Shaping an antibody against a Borreliella garinii DUF276 protein

The target is a DUF276 domain-containing protein from Borreliella garinii, with this sequence: MKKTYKFSLGKKKYAYLKAIYKTEAKDAIYKEIDTQIRDIYNKILTEKYIEMGTSLRYQDFLAPVSIIRGIKELRIGTCIKSDDTKKITELSESEFTFNKDENTKENEIIIFDTKKRLLINRE

The starting binder is an antibody Fv: VH: EVQLVESGPGLVKPSETLSLTCTVSRFSSKFDFWTWIRQPPGKGLEWIGGIFLAGFTLYSSWAKSRVTISVDTSKNQFSLKLSSVTAADTAVYYCARLKIPGIGGPPSIDLWGQGTLVTVSS VL: DIQMTQSPSSLSASVGDRVTITCQSIKSISEIFVGWYQQKPGKAPKLLIYENNILHSGVPSRFSGSGSGTDFTLTISSLQPEDFATYYCAGQDSLSVPTTFGQGTKVEIK

Co-folded model of the target and the binder:
């Protein structure tokens, strides 16, 4: 009720997220790594990023992902849009910032969708 | 330097919840993993689980059904709750820091609290 | 979950002796994920060795670690009276369990 009223008054922003990693792991392990990265994003986003005005801190994801066995390098990409009309595959890499925080105004809420707007790539 | 102190009741009745708090002198890195380890009397070390400051938790296989670990950065504390305790849960409980030196880097537990004995007895 | 098995469970040795403690994982693991811990009676454990063979700050050079695959070794080249303790190996088991301890080896000074 109070949260619904705040969303009606606040400005929605839409996050497109990338996790780009390098590994020497074999093919069977890649699916496991991707699944664990997605699980980490889901847990953090549903538990920490629910309040209006919460800025997106890239190390919130970088630190837990760093415990995954086999990852050698990791970049956390973000792109914040005013609408969600584009698919993540339609965005160029130059539209993303990597390993940087995204500041949010107190009247803004970032909307996440890890199924449609989270891309996990192996390099 | 960073110090860790465990606190909580030393005696818990069977079927109740064991609740401990670790006070940390400071949280300085999001890459640190704040963990709980226990040692039953006369036995070895058993990893329970841990938490990143971002709220992401990991638990040992046996702990998933009974353990909740949480963190309160405003109080410089993280906590352990272990439900439905039995005599087998009697142990010295340590809070500790597991350090991750870099992305995909090997963890090590470089800081330990002094431990607190929790006895489960009717 | 990875299983770490230490041997022996206990040993007695004289000051000056060379002491060897072994740790075996159920499956092959990268040695950089192996660590060793020392615990004196009534005290919390302390990190001795991380990444298989790197001494933690302040640890005497008489301690060394080695091994690969499934077999890892802690060696004390010349046992000192202050080395009376229980020693634990630790390894990373899976992506969901960052540390698994061996059952410990108690070293007693004769």
């Amino acid at each position: 009720m109070k949260k619904t009223y705040k969303f009606s008054l606040g400005k929605k922003k839409y996050a497109y997220l990338k996790a780009i990693y390098k590994t020497e792991a074999k093919d069977a392990i890649y699916k496991e790594i991707d699944t664990q990265i997605r699980d980490i994003y889901n847990k953090i986003l549903t538990e920490k990023y629910i309040e209006m005005g919460t800025s997106l801190r890239y190390q919130d994801f970088l630190a837990p992902v760093s415990i995954i066995r086999g990852i050698k390098e990791l970049r956390i990409g973000t792109c914040i849009k005013s609408d969600d009309t584009k698919k993540i595959t339609e965005l160029s890499e130059s539209e993303f910032t990597f390993n940087k925080d995204e500041n949010t105004k107190e009247n803004e809420i970032i909307i996440f969708d890890t199924k449609k707007r989270l891309l996990i790539n192996r390099e | 330097e960073v110090q860790l102190v465990e606190s909580g009741p030393g005696l818990v009745k069977p079927s109740e919840t064991l609740s401990l708090t670790c006070t940390v002198s400071r949280f300085s890195s999001k890459f640190d993993f704040w963990t709980w380890i226990r040692q039953p009397p006369g036995k070895g070390l058993e990893w329970i689980g841990g938490i990143f400051l971002a709220g992401f938790t990991l638990y040992s296989s046996w702990a998933k059904s009974r353990v909740t670990i949480s963190v309160d950065t405003s109080k410089n504390q993280f906590s352990l709750k272990l439900s439905s305790v039995t005599a087998a849960d009697t142990a010295v409980y340590y809070c500790a820091r597991l350090k991750i030196p870099g992305i995909g880097g090997p963890p090590s537990i470089d800081l330990w609290g002094q431990g607190t004995l929790v006895t489960v007895s009717s | 979950d990875i299983q770490m098995t230490q041997s022996p469970s206990s040993l007695s040795a004289s000051v000056g002796d060379r002491v060897t403690i072994t740790c075996q994982s159920i499956k092959s693991i990268s040695e950089i994920f192996v660590g060793w811990y020392q615990q004196k009676p009534g005290k919390a454990p302390k990190l001795l060795i991380y990444e298989n063979n790197i001494l933690h700050s302040g640890v005497p050079s008489r301690f060394s670690g080695s091994g690969s695959g499934t077999d890892f070794t802690l060696t004390i080249s010349s046992l000192q009276p202050e080395d009376f303790a229980t020693y634990y190996c630790a390894g990373q088991d899976s992506l969901s369990v960052p540390t698994t301890f061996g059952q410990g080896t108690k070293v007693e000074i004769k």

Heavy and light chain positions carry the prefixes H: and L:, target residues carry none, and numbering runs sequentially along each chain. The site combines a helical surface, including I40, I44 and D60 to I67, with a loop bearing R69 and a strand from K72 to L74. Initially, heavy loops H1 and H2 cover the helices, H3 reaches the strand, and the light chain sits beside R69.

All structures and outcomes here come from computation, so they are plausible but untested. Each step is compared with the working design, the best so far.

What happens with A to V at position H:54 and Q to E at L:92? The alanine rests against I44 and D60, while the glutamine grazes I67 and R69. Predicted binding is stronger, and both edits enter the working design. The valine also reaches K48 and P64, and the glutamate lies near the positive R69. Either fuller packing or complementary charge could be responsible.

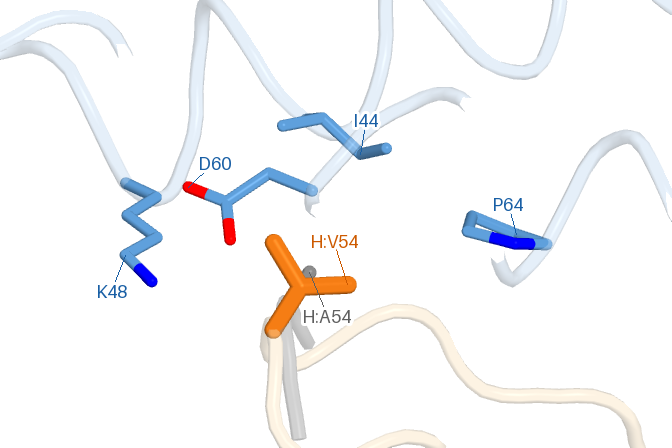
A to V at H:54 with I44, K48, D60 and P64, showing the old side chain in gray, the new in orange and target residues in blue. Each close-up shows one of several predicted models, with close polar atoms joined by dashes; some don't hold up in repeat predictions, and the text doesn't count them.

How about I to L at H:100, which leans on I67, together with S to D at L:96, which has no lasting contact? Computed binding goes down, so neither is kept. The leucine still meets I67 and the aspartate only brushes Q36, leaving the drop unexplained.

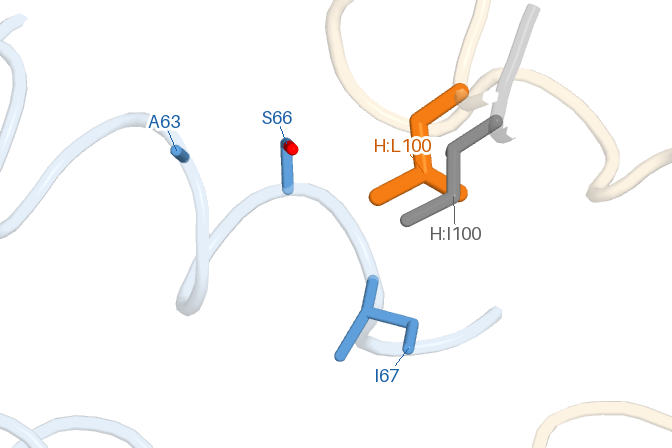
I to L at H:100 with A63, S66 and I67.

Suppose I to L at H:100 comes instead with V to D at H:54, where valine touches I44, K48, D60 and P64? The pair is predicted to be severely damaging, and no reliable arrangement of the complex emerges. The previous step cost less with the same leucine, casting suspicion on the aspartate, which would put negative charge beside D60 and a nonpolar patch.

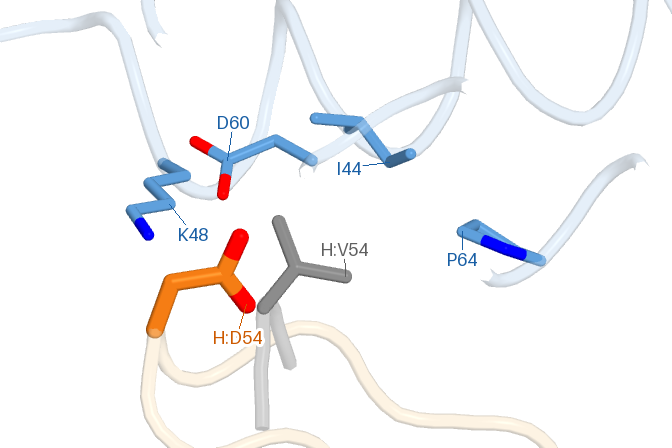
V to D at H:54, overlaid on the earlier pose, with I44, K48, D60 and P64.

What follows from T to D at H:57, a hydrogen-bond partner of K43, and S to Q at L:30, which skims R69? Predicted binding is about the same, and the working design stands. The aspartate forms a salt bridge with K43 and the glutamine lightly touches I29 and R69. The charge pair may simply repay the hydrogen bond it replaces.

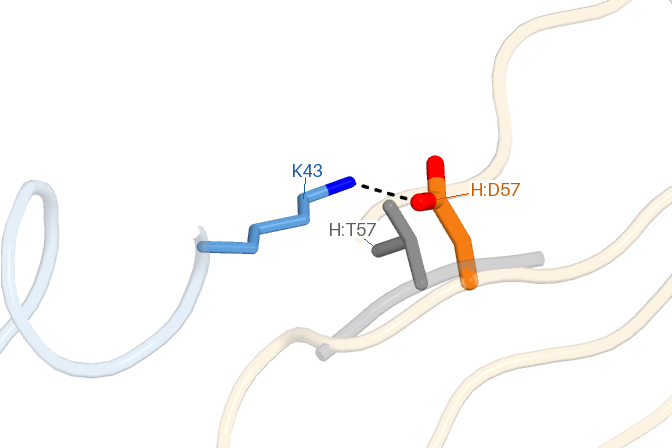
T to D at H:57 with K43.

Next, what of F to W at H:56 and G to M at H:104? The phenylalanine lies against I40, K43, I44 and P64, and the glycine makes a backbone hydrogen bond with S66. This variant scores far below the working design, with no trustworthy placement on the target. Both edits add bulk at close contacts, so either could crowd the interface.

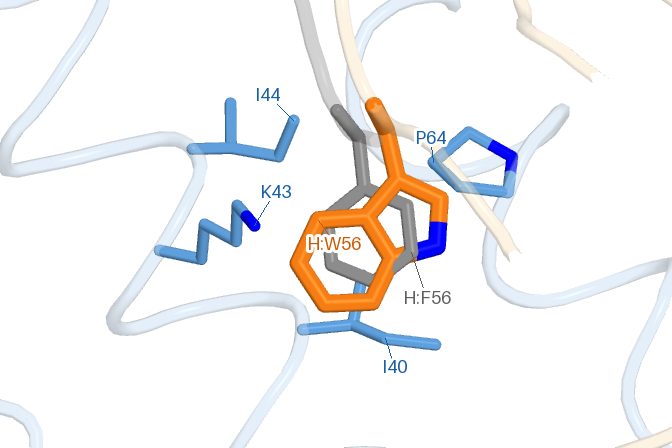
F to W at H:56 with I40, K43, I44 and P64.

How does the binder take F to Y at H:52, which covers A63, P64 and I67, plus P to S at L:98, also against I67? Computed binding falls sharply, and the binder's position becomes uncertain. Each edit brings a hydroxyl to a nonpolar contact, where it may lack a partner, and losing proline could also loosen the loop.

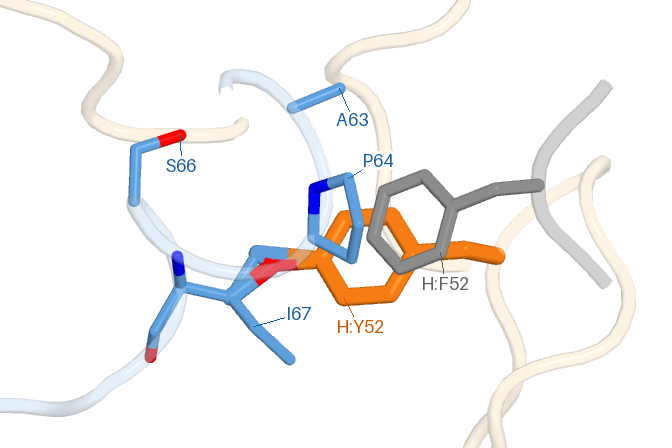
F to Y at H:52 with A63, P64, S66 and I67.

What about G to L at H:104 and G to A at H:105? The first glycine bonds to the S66 backbone, and the second just reaches that residue. Predicted binding is much weaker. The leucine meets I71, K72 and E73, but the backbone bond disappears and the alanine makes no stable contact. This turn may need the backbone freedom of glycine.

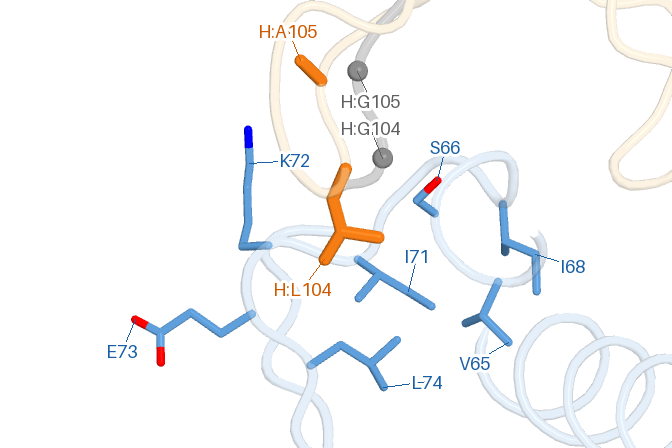
G to L at H:104 and G to A at H:105 with V65, S66, I68 and I71 to L74.

And if F to W at H:56, on its patch around I40 and I44, is paired with L to P at H:58, which contacts I67? The result scores far below the working design. Tryptophan loses I44, proline scarcely reaches I67, and hydrogen bonds from H:T57 and H:G104 vanish. The larger ring or the constrained backbone may displace neighboring contacts.

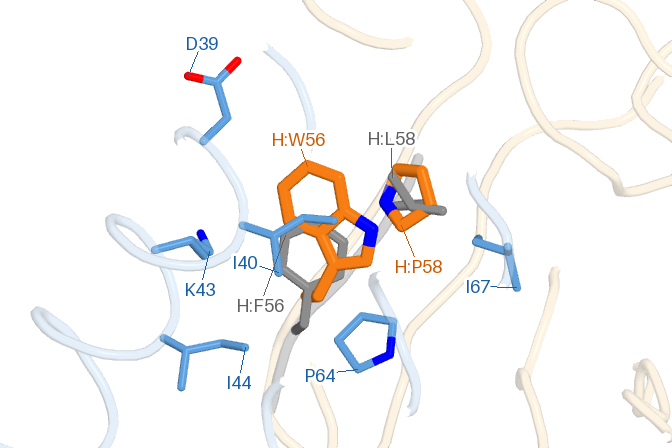
F to W at H:56 and L to P at H:58 with D39, I40, K43, I44, P64 and I67.

What comes of I to Y at H:103, which touches S66, I71 and L74, and P to R at H:107, which has no regular contact? The pair is predicted to be advantageous and is carried forward. The binder shifts, and the tyrosine adds V65, K72 and a hydrogen bond to the L62 backbone. The arginine lies along I67 and R69 and bonds to the backbones of S66 and I67. Together these gains plausibly outweigh repulsion from R69 and the lost salt bridge between H:K30 and D60.

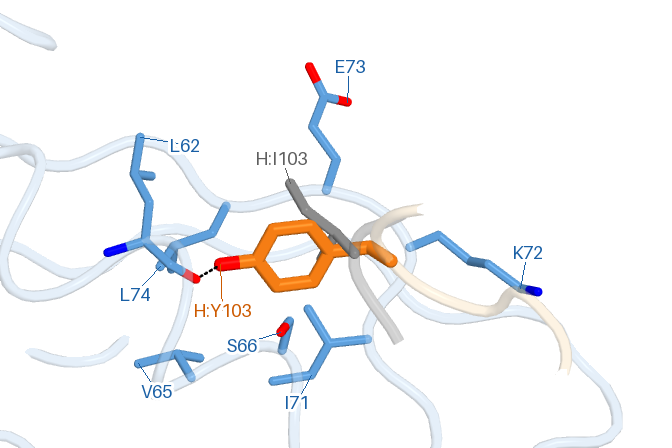
I to Y at H:103 with L62, V65, S66 and I71 to L74.

Where do F to R at H:52, over A63, P64 and I67, and T to L at H:57, now only grazing K43, lead? Computed binding drops steeply, and no dependable complex is found. Burying a charge against nonpolar residues is a likely cause, though the leucine may contribute.

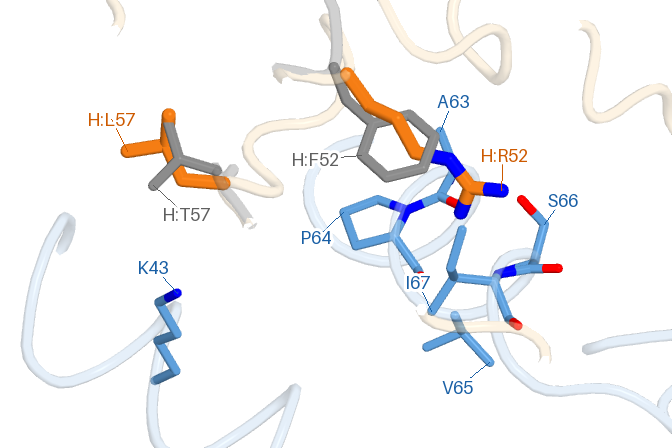
F to R at H:52 and T to L at H:57, overlaid on the earlier pose, with K43 and A63 to I67.

What if the edits are F to L at H:52, on that same patch, and Y to F at H:103, which bonds to the L62 backbone? They are predicted to be tolerated, without a gain, and are not kept. Leucine preserves the contacts with A63, P64 and I67, while phenylalanine trades the hydrogen bond for packing against L62. Nonpolar coverage seems to matter more here than the hydroxyl.

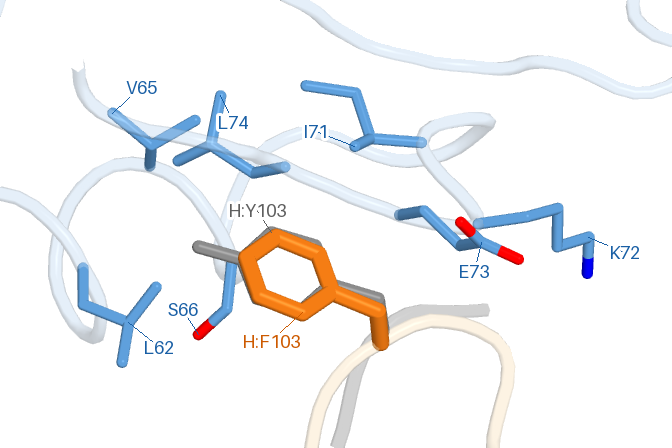
Y to F at H:103 with L62, V65, S66 and I71 to L74.

How do F to M at H:56, against I40, K43, I44 and P64, and P to V at L:98, now marginally touching I67, fare? Predicted binding is weaker. Methionine keeps the same neighbors, but the valine loses contact, the binder moves, and hydrogen bonds to K48 and L62 go. Two more flexible residues may hold it less precisely.

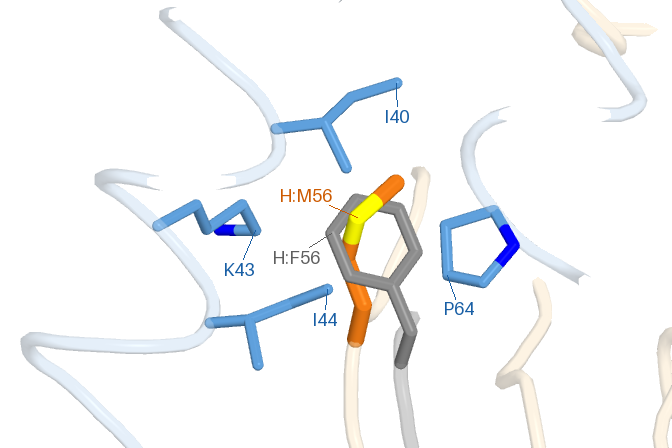
F to M at H:56 with I40, K43, I44 and P64.

What results from K to M at H:30, now hydrogen-bonded to Q59, and S to Y at L:94, which makes no consistent contact? Computed binding goes up, and both join the working design. Methionine settles against L62, tyrosine brushes Q36, and L:V97 gains contact with I67. Added nonpolar contact may explain the improvement, though neither edit is tested alone.

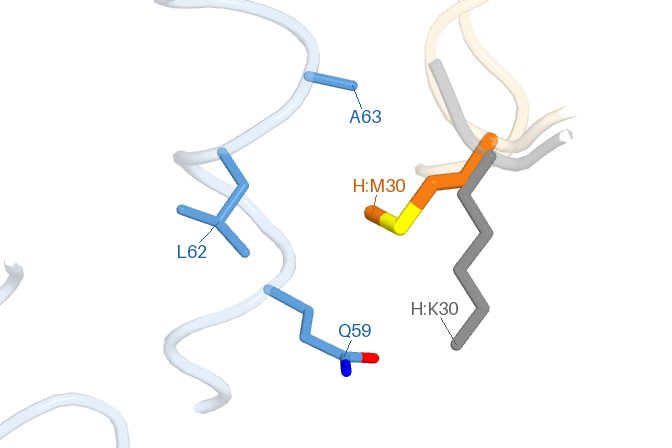
K to M at H:30 with Q59, L62 and A63.

Now consider V to Y at H:54 and L to F at H:58: what changes? The valine touches D60 and P64 and bonds to K48 through its backbone, while the leucine skims I67. Predicted binding is far weaker, with no credible docking arrangement. There may be too little room for one or both rings.

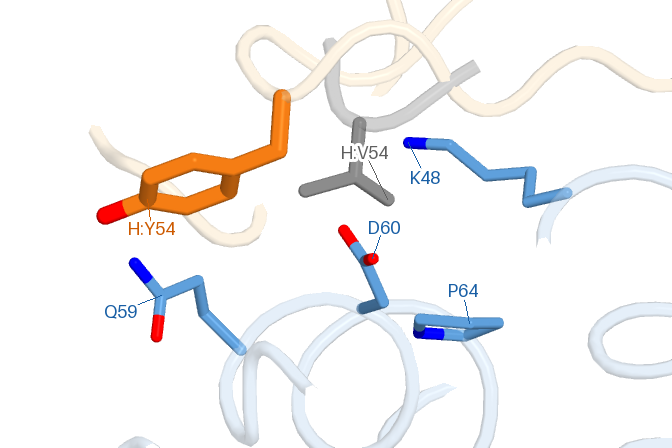
V to Y at H:54 with K48, Q59, D60 and P64.

What happens when Y to F at H:103, removing the bond to L62, accompanies E to R at L:92, which now forms a salt bridge with R69? The pair is predicted to be highly damaging. Phenylalanine still lies along the strand, but the arginine only grazes I67, the binder shifts, and several backbone bonds break. Since phenylalanine was tolerated in an earlier pairing, reversing the charge beside R69 is the likelier culprit.

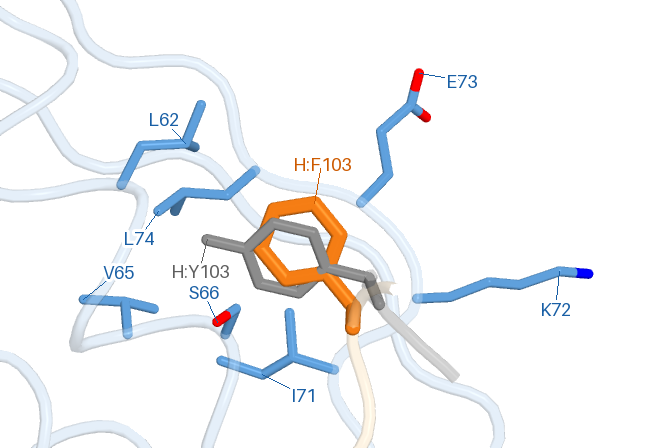
Y to F at H:103 with L62, V65, S66 and I71 to L74.

How about V to R at H:54, against D60 and P64, with F to W at H:56, on the I40 patch? This scores far below the working design. Arginine gains a salt bridge with D60 but sits near the positive K48, and tryptophan loses I40 and K43. All three pairings with this tryptophan fare badly, suggesting that it fits poorly.

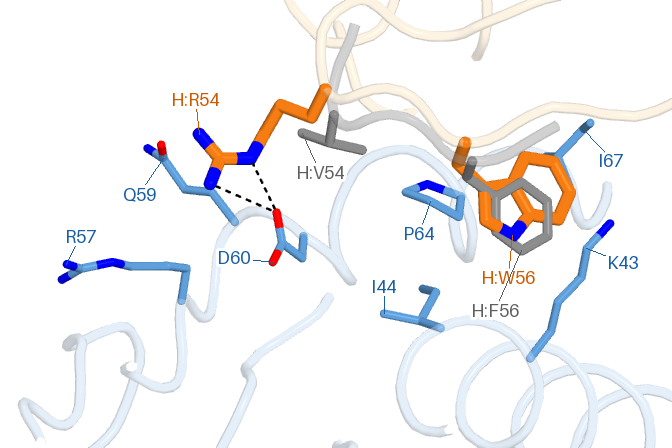
F to W at H:56 and V to R at H:54 with K43, I44, R57, Q59, D60, P64 and I67.

What of V to I at H:54, again at D60 and P64, and Y to T at L:94, which brushes Q36? Computed binding goes down, and both are dropped. Isoleucine keeps those contacts but loses the backbone bond to K48, while threonine lightly touches Q36 and R69. The lost bond or the missing ring could be responsible.

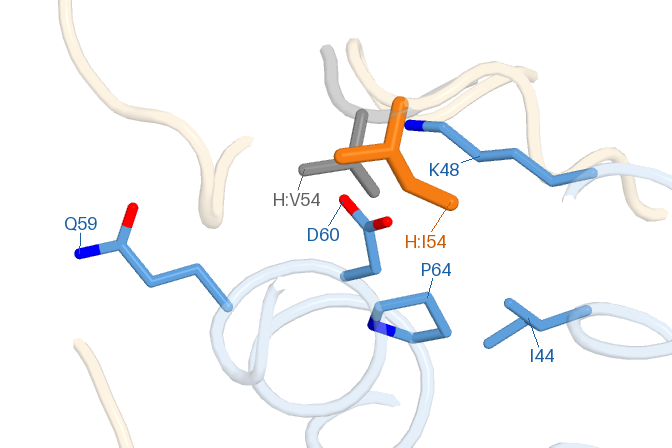
V to I at H:54 with I44, K48, Q59, D60 and P64.

The best design therefore carries H:M30, H:V54, H:Y103, H:R107, L:E92 and L:Y94. Its predicted binding is far stronger than at the start, and its interface is modelled with confidence. Its sequence is: VH: EVQLVESGPGLVKPSETLSLTCTVSRFSSMFDFWTWIRQPPGKGLEWIGGIFLVGFTLYSSWAKSRVTISVDTSKNQFSLKLSSVTAADTAVYYCARLKIPGYGGPRSIDLWGQGTLVTVSS VL: DIQMTQSPSSLSASVGDRVTITCQSIKSISEIFVGWYQQKPGKAPKLLIYENNILHSGVPSRFSGSGSGTDFTLTISSLQPEDFATYYCAGEDYLSVPTTFGQGTKVEIK

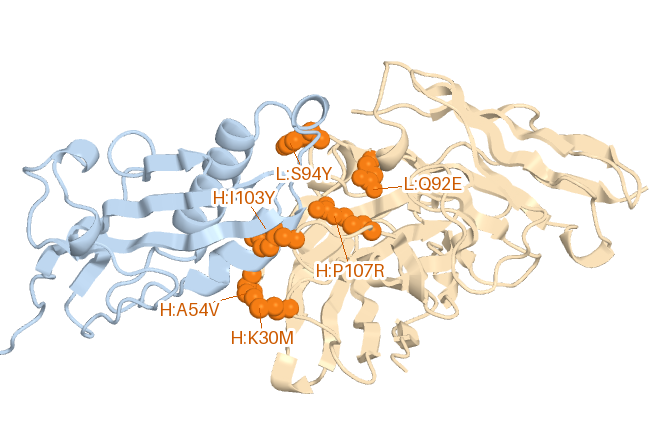
The final complex, with the target in pale blue, the binder in pale orange and changed side chains as orange spheres.

Bearing in mind that the edits come in pairs, the predictions favor nonpolar coverage of the helices: methionine at H:30 and phenylalanine at H:31 against L62, phenylalanine or perhaps leucine at H:52 over A63, P64 and I67, a compact valine at H:54, and phenylalanine at H:56 on I40 and I44. In H3 they favor an aromatic ring at H:103 beside I71 and L74, glycine at H:104, and arginine at H:107 bonding to the S66 and I67 backbone. R69 appears best met by acidic partners, L:E51 and L:E92.

They disfavor polar or charged groups at H:52, charge or extra bulk at H:54, tryptophan at H:56, large side chains at H:104, and positive charge at L:92.